The target is a protease inhibitor protein from Cucumis, or possibly one domain of it, and the binder is a nanobody.

Target sequence: MAEESAQRKTRWPELVFVNFCTAARIIEKENPDVKAIKILVDSPRIQNFDISRVWVDCNIEERVVKVPSVG

Starting nanobody sequence: EVQLVESGGGLVQPGGSLRLSCAASGFTLYDYTMSWVRQAPGKGLEWVAVIIKGIDIADYVDSVKGRFTISRDNAKKSLYLQMNSLRAEDTAVYYCARVEVDEDEDDGGFTLVRGQGTLVTVSS

Predicted complex (target, then binder):
């Protein structure tokens, strides 16, 4: 049983510059309630807040270019 | 103050090896995601390798996987890039970089703090 004494992690500043596949694995391991979703930076996306979603903004080489966060 | 000083570049034959070093001062190396980037003549900056802050997980651009290894030694305040099986296309100026993010910014912007670079020439 994985149990944490604090709120689940919602931001991953350490993953900027990391490849999407590696970043997604770490995100979903550290917060099992979210899905990491690859999206090209500056592309349109749904604007609602979703606690189970982490947009992972990547460039065309699939490198993370913004801090991934829940929302 | 933050300083990054790269060394270990030089002229090497294809198939050869070099080890690049980056002396870091003014910060704790393990607290930052660190990277090697390179710039070949006439080209833009290329991400080569990254090692994630607080853990020993590394990632590489596909063209160097299996040939290059990023590592760090916090006691020596040094980041390394071991380069094996070098090819002509690896010729570039290599820069050690600290990935700096502002955790309070909503847009998640980042900057790279990098040194002066060290030239690697692989003769063909």
């Amino acid at each position: 049983m994985a149990e944490e004494s604090a709120q689940r992690k919602t931001r991953w500043p350490e993953l900027v510059f990391v490849n999407f596949c590696t970043a997604a694995r770490i995100i979903e391991k550290e917060n099992p309630d979210v899905k990491a979703i690859k999206i090209l930076v500056d592309s349109p996306r749904i604007q609602n807040f979703d606690i189970s979603r982490v947009w992972v903004d990547c460039n065309i080489e699939e490198r993370v270019v913004k801090v991934p966060s829940v929302g | 103050e933050v300083q990054l000083v790269e060394s270990g570049g030089g002229l090497v034959q294809p198939g050869g090896s070099l080890r690049l070093s980056c002396a870091a001062s003014g910060f704790t190396l393990y607290d930052y995601t660190m990277s090697w980037v390179r710039q070949a003549p006439g080209k833009g900056l290329e991400w080569v390798a990254v090692i994630i802050k607080g853990i020993d997980i590394a990632d590489y651009v596909d063209s160097v996987k299996g040939r290059f290894t990023i590592s760090r030694d916090n006691a020596k305040k040094s980041l390394y890039l071991q380069m094996n099986s070098l090819r002509a296309e690896d010729t570039a100026v290599y820069y050690c970089a600290r990935v700096e993010v502002d955790e309070d910014e909503d847009d998640g912007g980042f900057t790279l703090v990098r040194g002066q670079g060290t030239l690697v020439t692989v003769s063909s």

The site centers on a target loop running from V16 to N19, flanked by the helical residues P13, E14, L15 and T22 and by a second loop that carries R63 and V65. In the starting design, target F17 lies among binder S35, V37, W47, V99, F110 and L112, while CDR2 covers target E14, L15 and V18. Numbering is sequential along each chain and follows no antibody scheme.

All structures and binding effects described here are computed, and none has been measured. Each design is made from the best one so far, called the reference, and is compared with it.

D59S, in CDR2, is predicted to weaken binding. The aspartate forms a hydrogen bond with target T22, and the shorter serine may be unable to reach that partner. The variant cannot be placed reliably on the target, so this remains an inference from the starting structure.

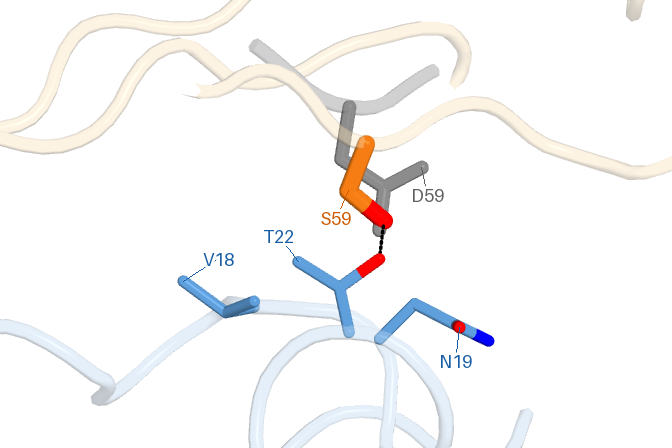
D59S is shown near target V18, N19 and T22, with the old side chain in gray, the new one in orange and the target's residues in blue. Only one of the repeated predictions is pictured each time, with dashes for its possible hydrogen bonds; the text goes by what most predictions agree on, which may be fewer bonds.

F110Y, in CDR3, brings a predicted gain. Tyrosine lies against target V16, F17 and V65, just as phenylalanine does. Elsewhere, binder W47 comes into contact with target N19 and binder D59 forms a hydrogen bond to it, while binder V99 loses touch with target V16. The added hydroxyl has no evident hydrogen-bond partner on the target, so the benefit may come from a small shift in how the nanobody sits. This design becomes the reference.

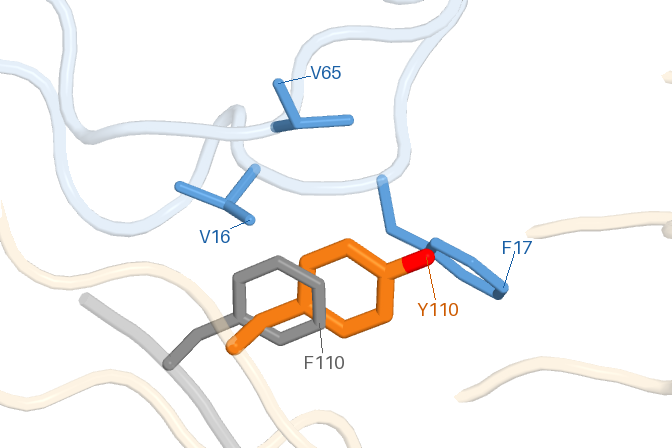
F110Y is shown with target V16, F17 and V65.

With Y110V, the modelled interaction gets much weaker. No dependable structure of the complex emerges. Valine is hydrophobic, but it is probably too short to cover the surface that the tyrosine ring spans across target V16, F17 and V65.

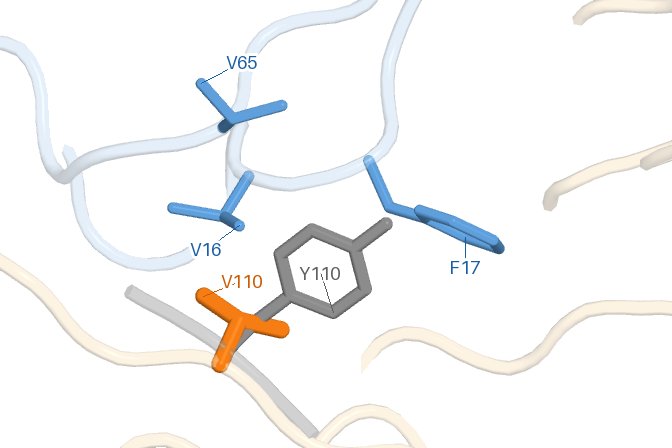
Y110V is laid onto the reference pose beside target V16, F17 and V65.

Y110I is strongly disfavored by the calculation, and its position on the target is also uncertain. Isoleucine is larger than valine but likewise branches next to the backbone and has no flat face. Together, these designs suggest that the patch under binder Y110 needs the reach and shape of a ring as well as nonpolar character.

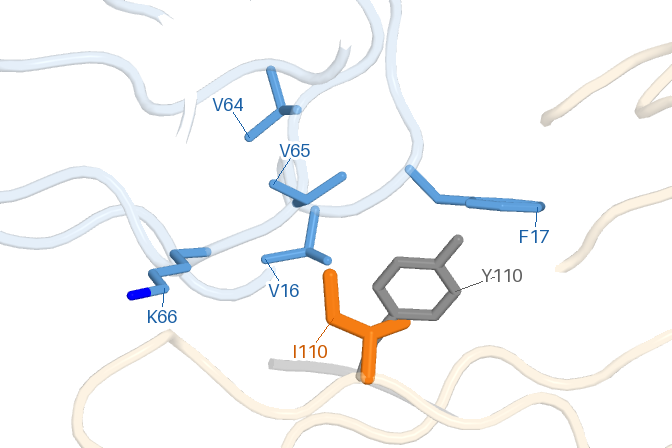
Y110I is laid onto the reference pose beside target V16, F17, V64, V65 and K66.

L29V, in CDR1, is predicted to strengthen binding. Neither leucine nor valine makes a persistent contact with the target, so the contacts do not explain the result. An indirect effect on the shape of CDR1 is possible. V29 joins Y110 in the reference.

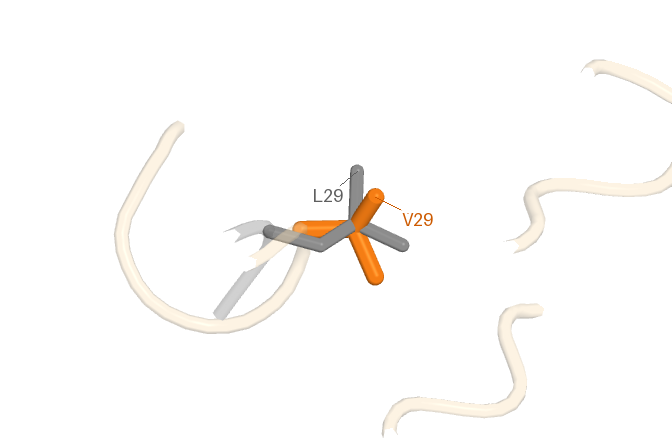
L29V is shown with no target residue near enough to be drawn.

D107L+Y110R gives a large predicted loss. In the reference, binder D107 only grazes target K66, whereas Y110 covers the nonpolar patch, and the variant has no trustworthy pose to compare with this. Putting a charged arginine against target V16, F17 and V65 is the likelier cause, since burying a charge is costly, but the design does not separate the two changes.

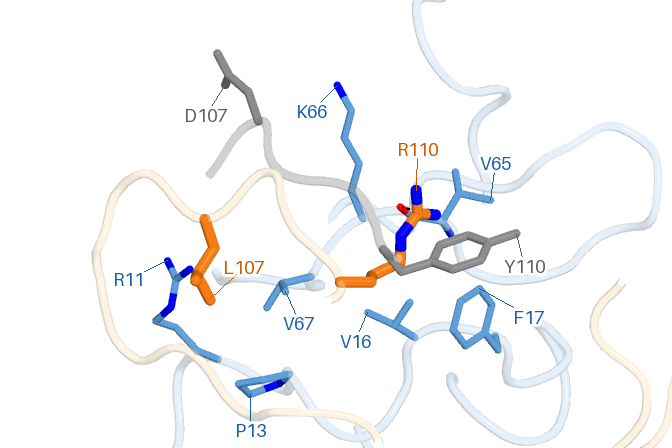
D107L+Y110R is shown with target residues including V16, F17, V65 and K66.

K53H, in CDR2, is far inferior by the score. Histidine still rests against target E14, as lysine does, but binder W47 loses its contact with target N19, and binder E103 loses a backbone hydrogen bond to target R11. A rigid, mostly neutral ring may sit less easily beside the glutamate than a flexible lysine, although the local contact alone does not account for so large an effect.

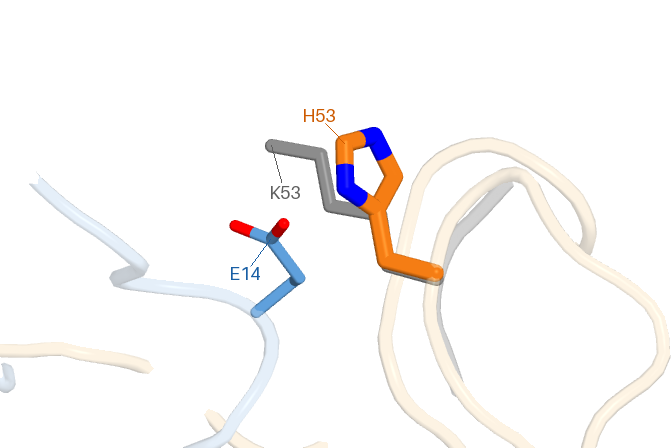
K53H is shown beside target E14.

V101Y+Y110F is predicted to weaken binding greatly. Binder V101 touches target V16, whereas the tyrosine that replaces it lies against target R11 and P13 and forms a hydrogen bond with R11. Binder F110 keeps target V16 and F17 but exchanges V65 for V67.

The effects spread across the interface. Binder T33 and V50 gain packing, but V37 parts from target F17, and W47 loses both its hydrogen bond to the F17 backbone and its contact with target N19. Binder K53 also comes close to the like charge of target K9. New contacts at the edge thus seem to come at the expense of the center, though neither change can be assigned the whole loss.

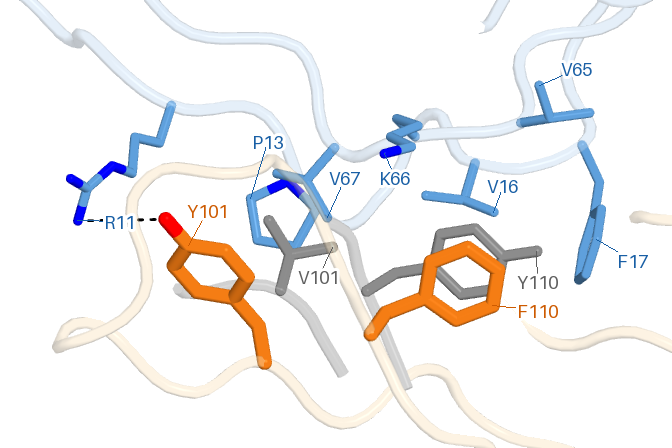
V101Y+Y110F is shown with the old binder laid onto the new pose, near target residues including R11, P13, V16, F17, V65 and V67.

K53A+I55K, both in CDR2, is favored by the calculation. Binder I55 only brushes target I26, but K55 packs against it and forms salt bridges with target E14 and E30. Alanine at binder position 53 retains little contact with E14. Binder V99 regains target V16, while binder E103 lets go of target R11 and P13.

Lysine is chemically well matched to this spot, since its hydrocarbon stem can lie on the isoleucine while its charged tip reaches the glutamates. That plausibly outweighs repulsion from nearby target K9, though the contributions of the two changes are not isolated. Both are carried into the reference.

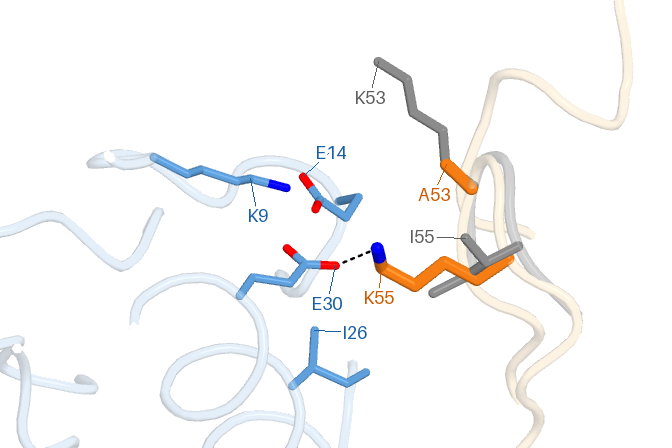
K53A+I55K is shown with target K9, E14, I26 and E30.

V50I, also in CDR2, produces a predicted loss. Valine touches target V18, and isoleucine extends that contact to target F17. At the same time, binder W47 and D59 cease to pack against target N19. The extra carbon may crowd a region that is already filled, so that one added contact costs others.

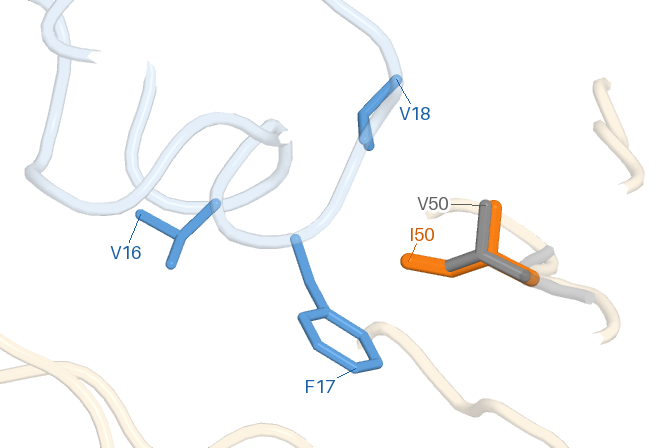
V50I is shown with target V16, F17 and V18.

For S35I+D107S, the modelled interaction gets far weaker. Isoleucine at binder position 35 contacts target F17 as serine does, and position 107 stays at the fringe of target K66. However, binder V37 loses target F17, and binder W47 and D59 lose their packing on target N19. A reasonable reading is that the bulky isoleucine keeps F17 from settling into its pocket, though this pair alone cannot establish it.

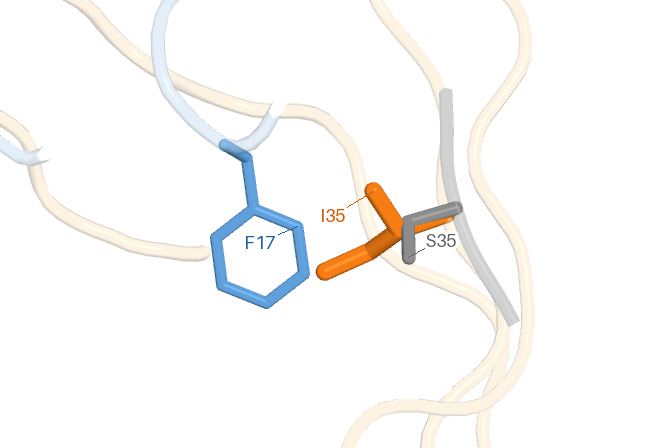
S35I is shown beside target F17.

T33N, in CDR1, is heavily disfavored by the calculation. Threonine forms a hydrogen bond to the backbone of target E14. Asparagine keeps that bond, adds one to the backbone of target V16 and packs against E14. Binder D59 also gains a bond to the target N19 backbone and a salt bridge with target R63, and binder V50 reaches target F17.

Against this, binder V37 loses F17, and binder W47 gives up its bond to the F17 backbone along with its contact with N19. The same losses accompany V101Y+Y110F, which suggests that extra polar contacts do not compensate for a disturbed fit around F17.

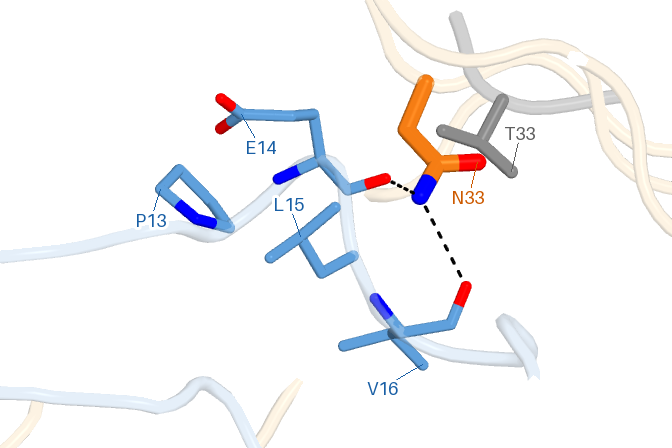
T33N is shown with target P13, E14, L15 and V16.

D107F+L112I, both in CDR3, leaves predicted binding about the same. Phenylalanine gives up the aspartate's marginal contact with target K66 and finds no lasting partner, while isoleucine packs against target F17 as leucine does. The simplest interpretation is that both changes are tolerated, although opposing effects could cancel. The reference keeps D107 and L112.

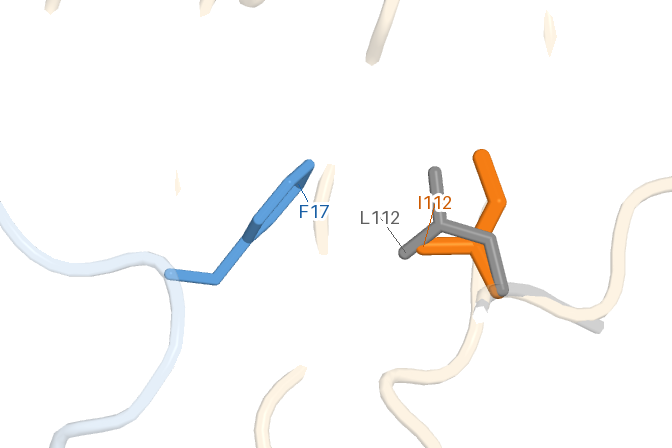
L112I is shown beside target F17.

L112F leads to a large predicted loss. The new ring still touches target F17, but the hydrogen bond from binder W47 to the F17 backbone disappears. This wall of the pocket appears to accept an aliphatic side chain of leucine's size, whereas a larger, rigid ring may push F17 out of position.

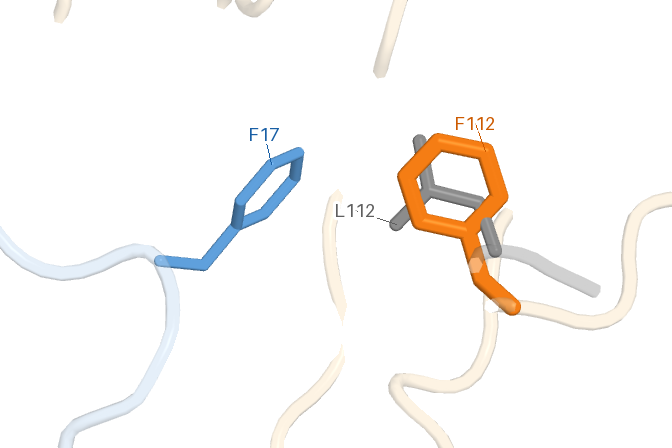
L112F is shown beside target F17.

S35T is inferior to the reference by the score. Threonine and serine both contact target F17, and no other contact is seen to change, so the contacts offer no direct explanation. Taken with the larger loss for the design containing S35I, the result suggests that there is little room here even for an added methyl group.

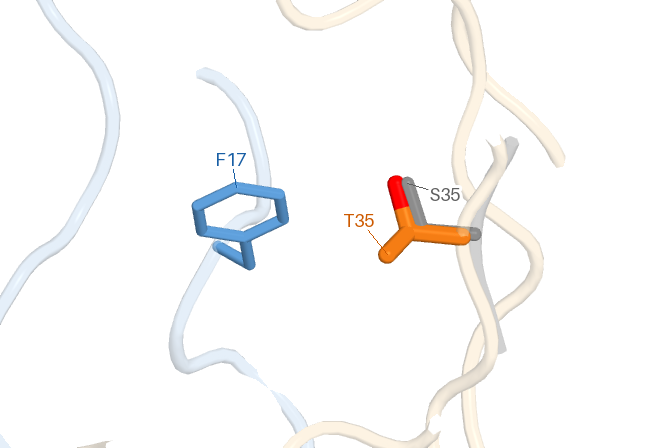
S35T is shown beside target F17.

D107S makes essentially no difference to predicted binding and is not carried forward. Either side chain only skims target K66, so the aspartate's charge seems to contribute little. This design also isolates one half of S35I+D107S, and points to the isoleucine as the source of that loss.

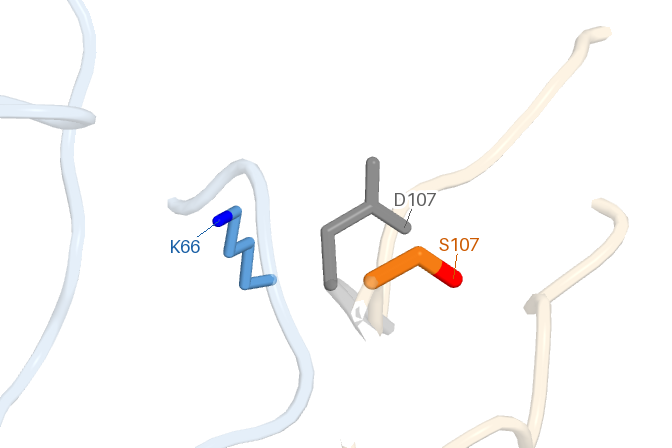
D107S is shown beside target K66.

G108Q+Y110W is predicted to weaken binding sharply. Binder G108 forms a backbone-to-backbone hydrogen bond with target V67, which glutamine replaces with glancing contacts to target R11 and K66. Tryptophan still covers target V16, F17 and V65 and adds a hydrogen bond to the V65 backbone, but binder W47 and D59 lose their hold on target N19. Glycine may permit a loop shape that glutamine cannot adopt, or the larger ring may shift the nanobody. The design does not distinguish these possibilities.

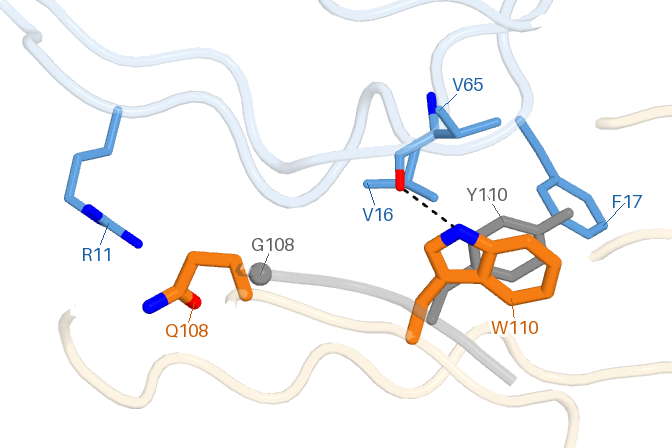
G108Q+Y110W is shown with target R11, V16, F17 and V65.

The best design overall is the reference carrying L29V+K53A+I55K+F110Y. It is far superior to the start by the score, and its interface is modelled with confidence.

Final nanobody sequence: EVQLVESGGGLVQPGGSLRLSCAASGFTVYDYTMSWVRQAPGKGLEWVAVIIAGKDIADYVDSVKGRFTISRDNAKKSLYLQMNSLRAEDTAVYYCARVEVDEDEDDGGYTLVRGQGTLVTVSS

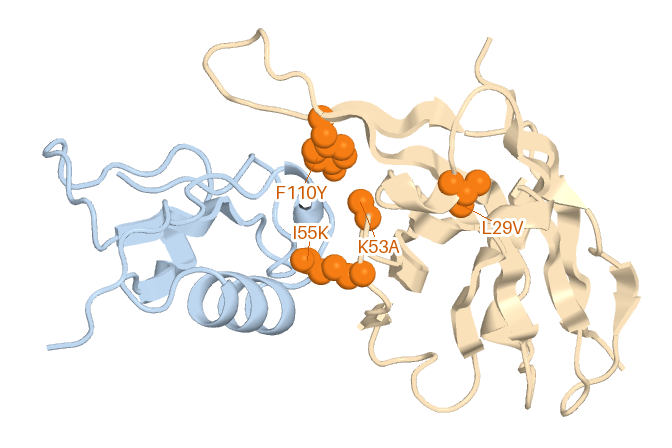
The whole final complex is shown with the target in pale blue, the binder in pale orange and the side chains that differ from the start as orange spheres.

The predictions favor, above all, a binder with a closely fitted pocket for target F17. That pocket is lined by a small serine at binder position 35, valines at 37 and 99, and leucine or apparently isoleucine at 112, with W47 forming a hydrogen bond to the F17 backbone. Beside it, position 110 does best with tyrosine lying across target V16, F17 and V65. Phenylalanine is less favored there, and valine and isoleucine much less so. The designs with arginine or tryptophan also fare badly, though each carries a second change.

Around this core, the calculation favors threonine at binder position 33 for the target E14 backbone, aspartate at 59 for target N19 and T22, and aliphatic residues at 50, 52, 57 and 101 for target L15, V16, V18 and I26. The best design also keeps G108 paired with the backbone of target V67. Lysine at 55, together with alanine at 53, suits the acidic edge formed by target E14 and E30. Valine is preferred to leucine at 29 without steady target contact, and position 107 appears permissive.

The main thing to avoid, by these predictions, is added bulk around target F17 at binder positions 35, 50 and 112, along with asparagine at 33 and histidine at 53. New contacts offer no predicted advantage in this series when they come with a looser grip by binder V37 and W47 on the target loop.